The target was profilin, a small actin-binding protein, from a true limpet (Patellogastropoda). Its site combined an exposed strand near the N-terminus with a helical surface of hydrophobic side chains bordered by charges.

Target sequence: MVPQQIVVGYSWKDYIAALLEKGHASKAAIHSCGEGKLWAGCLAFDISREEVLEIVDGFSDSSILRQYGININGKRYTLTRISEGKIMVGRDVFNGSGCVIYKCNTCVIICVHDENMSLGGCYSVVERIGDFLCNKSF

Starting minibinder, 72 residues: QPEPDILRLILLRAFRRAAERNPSLRPYYNLLRNVRSFEEARAAAEVRVRRTEDGQLVFVIRLDPEALARAQ

In silico complex, binder last:
Amino acid sequence: MVPQQIVVGYSWKDYIAALLEKGHASKAAIHSCGEGKLWAGCLAFDISREEVLEIVDGFSDSSILRQYGININGKRYTLTRISEGKIMVGRDVFNGSGCVIYKCNTCVIICVHDENMSLGGCYSVVERIGDFLCNKSF
Amino acid sequence: QPEPDILRLILLRAFRRAAERNPSLRPYYNLLRNVRSFEEARAAAEVRVRRTEDGQLVFVIRLDPEALARAQ
Repeated sequence: MVPQQIVVGYSWKDYIAALLEKGHASKAAIHSCGEGKLWAGCLAFDISREEVLEIVDGFSDSSILRQYGININGKRYTLTRISEGKIMVGRDVFNGSGCVIYKCNTCVIICVHDENMSLGGCYSVVERIGDFLCNKSF
Repeated sequence: QPEPDILRLILLRAFRRAAERNPSLRPYYNLLRNVRSFEEARAAAEVRVRRTEDGQLVFVIRLDPEALARAQ
């Protein structure tokens, strides 16, 4: 075989399917940062434009999210940290469920995990995808 | 032992679908299946992501068969 340039199509849905299959996120979606439009997401996980834009704004100024919480598909999580201005972590005050959100330049990856899933596992897969998307392709 | 790399999973699935549609890609897919991590694949092949004019995603992969074999 000789060196070749190969072009292989895929979609934003492939990221969602992989996130769910790894078993560290129970629901996942990717939305645009500018208008909060859906690029891909799993079923029964409808994050409103207003919810997305409030999350995106929270990366620049977290005061509203720290006071009122992170709202995702009508459920509220307490903001616990934002790492390096890129990854936001939230926890449900009543159980072990939570969310991990990665903001890229043009999109935001939003994942939630059930109480039977670890934050560490969810954080790891979200960070891996987000770092890849935010950095130039290799 | 670390968990299987999620990026490797995504890449291999996309490549598998492409090889099903284009049998000439199957030897390259088989080579990529034998690397253990996305970092090994990047050492053996240049993998970039582009967004096309119509908004679709593509992996742009430049395979060096000799480098890929060495990554085993």

The binder's first helix lay against the target's helices, and its second strand paired with the target's strand. All structures and outcomes here were computed, and none was confirmed by experiment. Every replacement was made in the binder.

## Candidate 1

Isoleucine 6 went to lysine, leucine 9 to isoleucine and phenylalanine 59 to tyrosine. Binder Ile6 had filled a pocket including target Leu19, Val125 and Ile129, Leu9 had grazed target Ala18, and Phe59 had met target Tyr10 and Phe132.

These replacements seemed to hurt predicted binding severely. No reliable pose emerged, and burying a lysine charge in a hydrophobic pocket was a plausible cause.

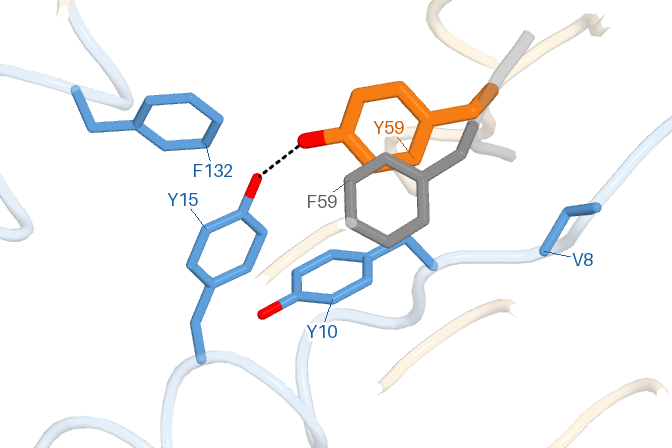
Phenylalanine 59 (gray) to tyrosine (orange), with target Val8, Tyr10, Tyr15 and Phe132 in blue. Only one of the repeated predictions is pictured each time, with dashes for its possible hydrogen bonds; the text goes by what most predictions agree on, which may be fewer bonds.

## Candidate 2

Glutamate 3, a loop residue hydrogen-bonded to target His24, went to arginine. Phenylalanine 38, resting on target Phe132 from the third helix, went to glutamine.

This variant was predicted to bind far less tightly than the starting design and could not be placed with confidence. Repulsion from target Lys22 or lost aromatic packing may have contributed.

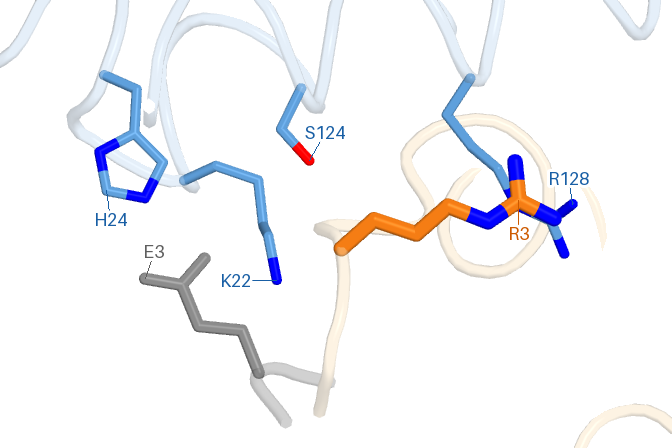
Glutamate 3 to arginine, laid onto the earlier pose, near target Lys22, His24 and Arg128.

## Candidate 3

Leucine 25, packed against target Ile6 from the second helix, went to histidine. Two strand positions without steady target contacts also changed: valine 47 to isoleucine and glutamine 56 to glutamate.

When these were modeled, the complex was stabilized, making this the best design so far. His25 kept the packing, Ile47 grazed target Lys136, and Glu56 grazed target Tyr10 and Ser11. Binder Glu3 gained a salt bridge to target Lys22, which may have helped, but no single replacement could be credited.

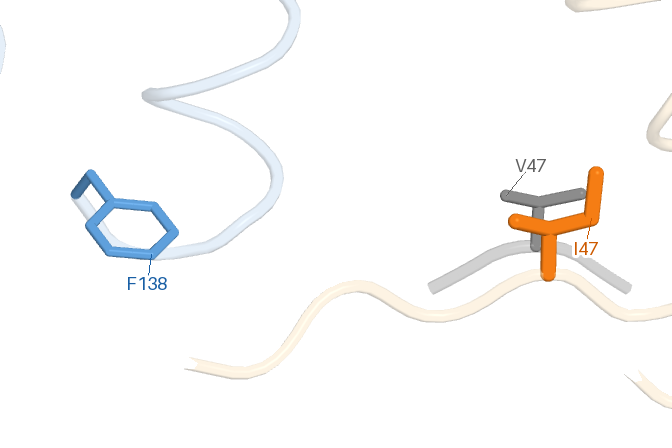
Valine 47 to isoleucine, with target Phe138.

## Candidate 4

Isoleucine 6, in the pocket, went to valine, and valine 60, against target Gln5, to threonine.

The pair seemed not to matter for predicted binding and was not kept. Val6 lost target Leu19 and Arg128 but still reached Val125 and Ile129, while Thr60 preserved the strand contact. The pocket apparently tolerated a slightly smaller hydrophobic group.

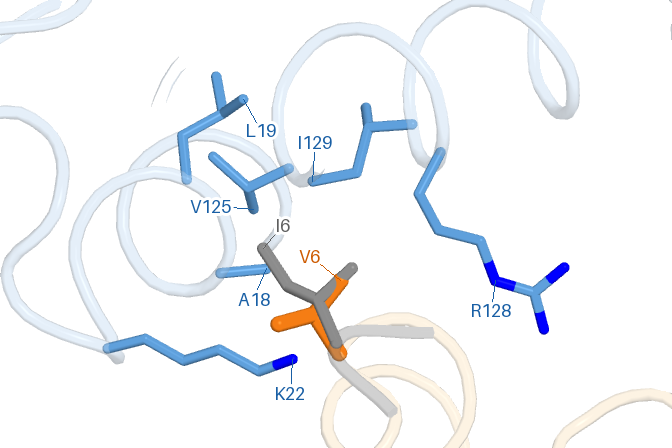
Isoleucine 6 to valine, among target Leu19, Val125, Arg128 and Ile129.

## Candidate 5

Valine 58, on target Val7 and Val8, went to alanine. Proline 65, a fourth-helix residue brushing target Gln4, also went to alanine.

The variant was predicted to bind more tightly than the best design so far and took its place. Both alanines touched the target only lightly, but binder Glu56 now packed against target Ser11 and hydrogen-bonded to the backbone of target Trp12. The paired strands may have settled together better.

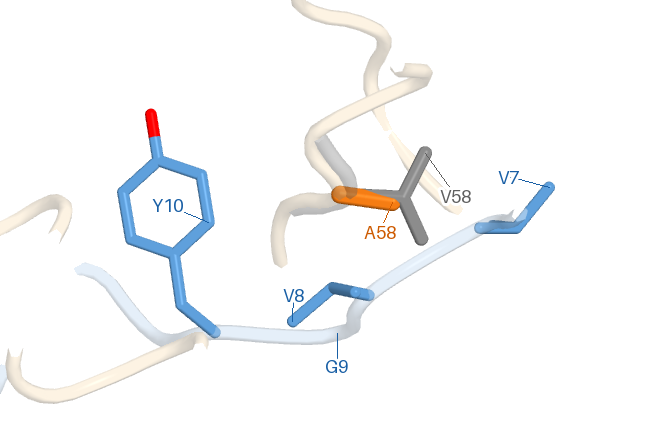
Valine 58 to alanine, beside target Val7, Val8, Gly9 and Tyr10.

## Candidate 6

Isoleucine 6 went to valine in the pocket, leucine 57 to serine, and the lightly contacting alanine 58 to isoleucine. Leu57 had paired its backbone with target Tyr10 and nestled among target Tyr10, Trp12, Tyr15 and Phe138.

The modeled complex was greatly destabilized. Ser57 retained only target Phe138, Val6 reached just one side of the pocket, and Ile58 grazed target Tyr10. Since Val6 had been tolerated earlier, suspicion fell on removing leucine from the aromatic cluster.

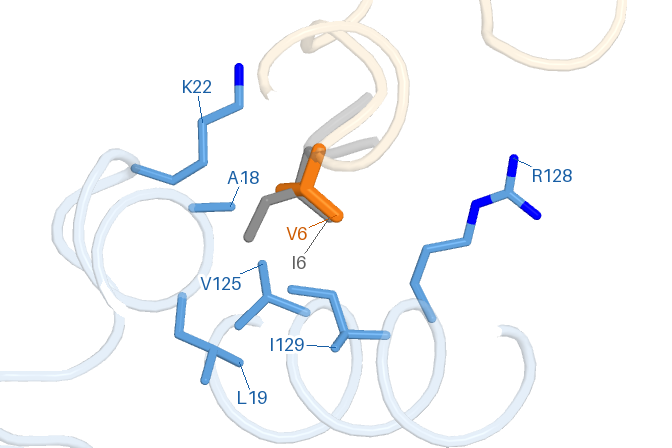
Isoleucine 6 to valine, with target Ala18, Leu19, Lys22, Val125, Arg128 and Ile129.

## Candidate 7

Aspartate 5, salt-bridged to target Arg128, went to tyrosine. Histidine 25, on target Ile6, went to phenylalanine, and isoleucine 47, near target Lys136, to aspartate.

Together they seemed to hurt computed binding badly. Tyr5 contacted target Lys22 and Arg128, Phe25 almost lost its partner, and Asp47 formed a salt bridge to target Lys136. The pose shifted, and binder Glu3 lost its polar bonds to target Lys22 and His24. The new bridge apparently could not offset these disruptions.

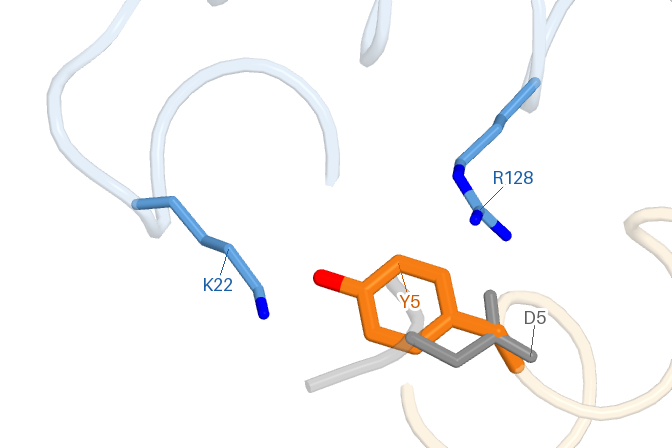
Aspartate 5 to tyrosine, with target Lys22 and Arg128.

## Candidate 8

Alanine 14, skimming target Val8 to Tyr10 from the first helix, went to arginine. Leucine 57, in the aromatic cluster, went to phenylalanine.

Predicted binding was much weaker than for the best design so far. Yet Arg14 formed a salt bridge to target Asp14, and Phe57 kept leucine's contacts. These local contacts did not explain the drop, although distant binder Glu3 lost its bridge to target Lys22.

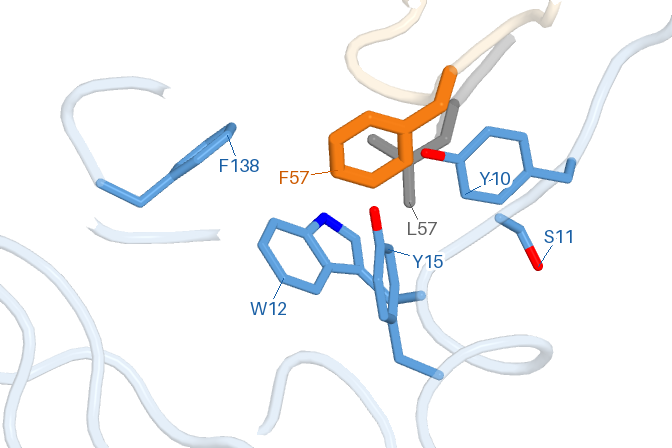
Leucine 57 to phenylalanine, among target Tyr10, Trp12, Tyr15 and Phe138.

## Candidate 9

Alanine 58, lightly touching the target strand, went to phenylalanine. Phenylalanine 59, backbone-paired with target Val8 and packed against target Tyr10, went to tyrosine.

When these were modeled, the complex was essentially unaffected, and neither was kept. Tyr59 preserved the old contacts, suggesting room for a hydroxyl. Phe58 gained packing on target Val7, perhaps offset by binder Glu56 losing target Ser11.

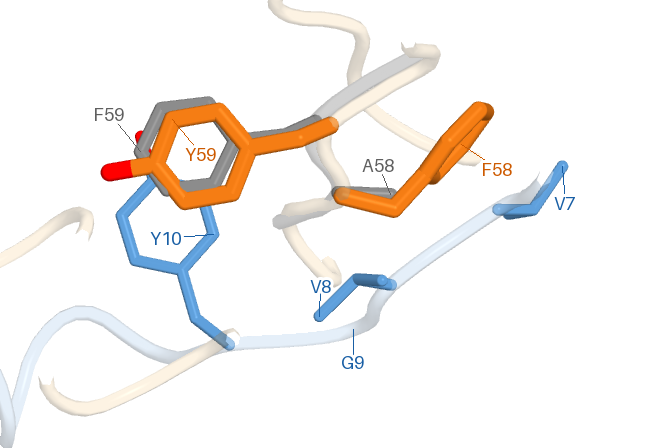
Phenylalanine 59 to tyrosine and alanine 58 to phenylalanine, along target Val7 to Tyr10.

## Candidate 10

Glutamate 3, bonded to target Lys22 and His24, went to leucine. Proline 27, on target Val2 from the second helix, went to arginine.

These replacements seemed to hurt predicted binding. Arg27 hydrogen-bonded to target Gln4, but Leu3 merely brushed target His24. Leucine's inability to supply glutamate's polar interactions was a likely contributor.

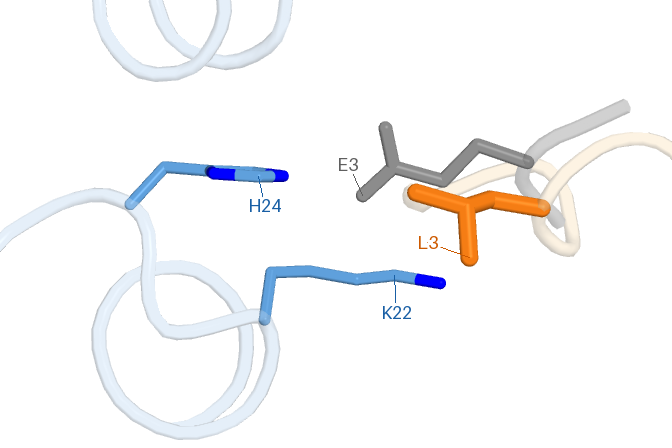
Glutamate 3 to leucine, with target Lys22 and His24.

## Candidate 11

Glutamate 3, partner of target Lys22 and His24, went to proline. Leucine 9, on target Ala18, went to glutamate, and histidine 25, on target Ile6, to tyrosine.

The variant was expected to bind far less tightly than the best design so far. Tyr25 kept its packing and Glu9 leaned on target Lys22, but Pro3 hardly touched target His24. Binder Pro4 also lost its backbone hydrogen bond to target Lys22, suggesting a loosened loop.

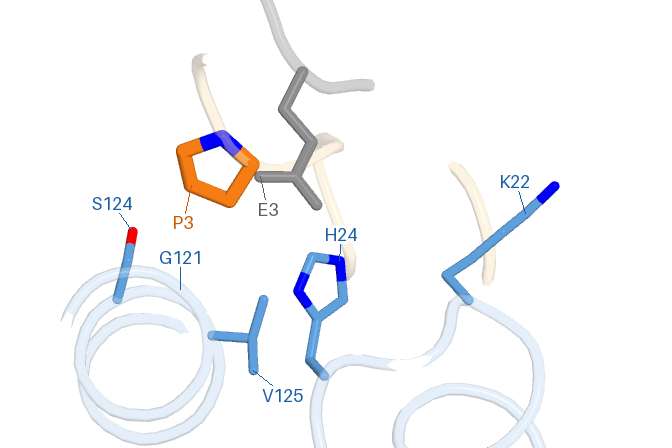
Glutamate 3 to proline, near target Lys22, His24 and Val125.

## Candidate 12

Arginine 42, in the third helix close to target Lys136, went to glutamate. Leucine 63, a loop residue backbone-paired with target Gln4, went to alanine.

When the pair was modeled, the complex was stabilized, and this became the best design so far. Glu42 formed a salt bridge to target Lys136, while Ala63 kept the backbone bond. Turning repulsion into attraction was the likeliest reason, though it was not tested alone.

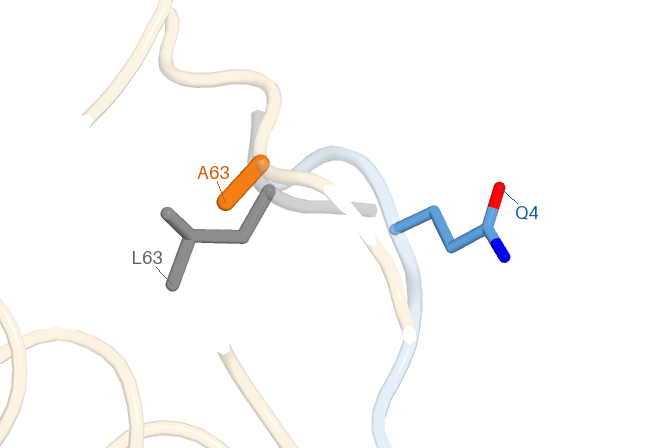
Leucine 63 to alanine, beside target Gln4.

## Candidate 13

Alanine 14, skimming the target strand, went to lysine, tyrosine 28 to isoleucine, and alanine 65, on target Gln4, to glutamine. From the second helix, Tyr28 had hydrogen-bonded to the backbone of target Pro3, Gln4 and Gln5.

The combination seemed to hurt modeled binding. Lys14 bridged to target Asp14 and Gln65 bonded to the backbone of target Val2, but Ile28 offered only packing. Losing tyrosine's hydrogen bonds may have outweighed the gains.

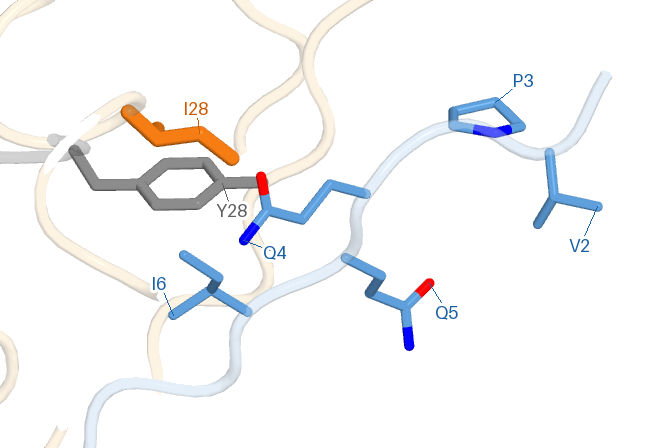
Tyrosine 28 to isoleucine, along target Val2 to Ile6.

## Candidate 14

Valine 49, packed against target Phe132, Lys136 and Phe138 from the first strand, went to glutamate. Isoleucine 61, paired with and packed against target Ile6, went to tyrosine.

The variant was predicted to bind much less tightly than the best design so far. Glu49 only grazed target Trp12 and Phe138, and Tyr61 kept just its backbone bond. A charge probably suited the aromatic patch poorly, and the tyrosine may have fitted badly too.

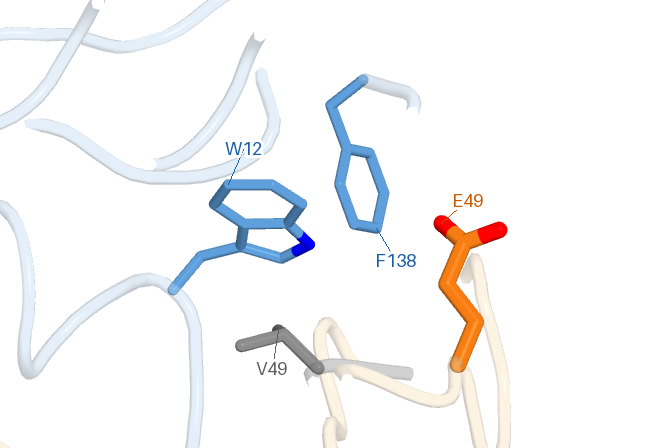
Valine 49 to glutamate, with the old binder laid onto the new pose, near target Trp12 and Phe138.

## Candidate 15

In the first helix, isoleucine 10 went to valine and alanine 14 to leucine. Ile10 had touched target Tyr10, Asp14, Tyr15 and Ala18, while Ala14 had skimmed the target strand.

Modeling these replacements destabilized the complex. Val10 retained only target Tyr15, and Leu14 took up target Tyr10 and Asp14. Added bulk one turn along apparently did not substitute for isoleucine's reach.

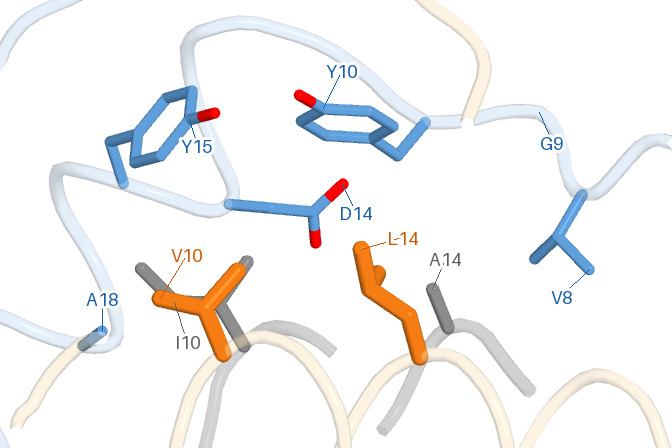
Isoleucine 10 to valine and alanine 14 to leucine, with target Tyr10, Asp14, Tyr15 and Ala18.

## Candidate 16

Arginine 51, on target Trp39 and Phe138 from the first strand, went to isoleucine. Phenylalanine 59, on target Tyr10, went to histidine, and terminal glutamine 72, brushing target Val2, to tyrosine.

These seemed to hurt predicted binding greatly. Ile51 lost target Trp39, His59 kept its contacts, and Tyr72 found no steady partner. Shorter reach at position 51 or a more polar ring at 59 may have been responsible.

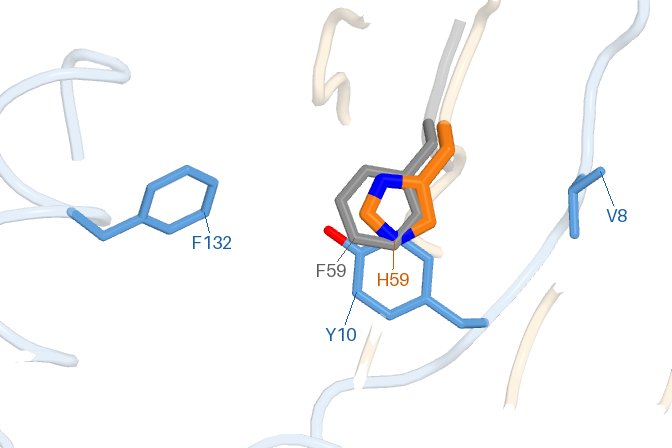
Phenylalanine 59 to histidine, with target Val8, Tyr10 and Phe132.

## What the predictions favored

Candidate 12 was the best overall, with a confidently modeled interface and far better predicted binding than the start. It carried His25, Glu42, Ile47, Glu56, Ala58, Ala63 and Ala65.

Final sequence: QPEPDILRLILLRAFRRAAERNPSHRPYYNLLRNVRSFEEAEAAAEIRVRRTEDGELAFVIRADAEALARAQ

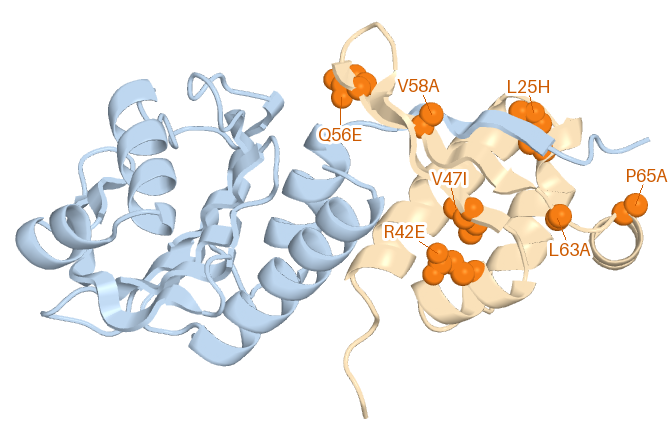
The whole final complex, with the target pale blue, the binder pale orange and side chains differing from the start as orange spheres.

Because replacements came in groups, preferences at single positions remained inferences. The predictions favored a binder strand paired with the target through backbone positions 57, 59, 61 and 63, with leucine at 57 and phenylalanine or tyrosine at 59. They also favored aliphatic side chains at binder positions 6 and 10 against the target's helices, and at 49 against its aromatic patch.

Around this core, the favored binder placed acidic Glu3, Asp5 and Glu42 opposite target His24, Arg128 and Lys136, with Tyr28 and Glu56 hydrogen-bonding to the target's backbone. The predictions argued against charges at positions 6 and 49, a small polar residue at 57, and removing acids from the N-terminal loop. Every candidate that enlarged binder Ala14 also fared worse, even when it gained a salt bridge.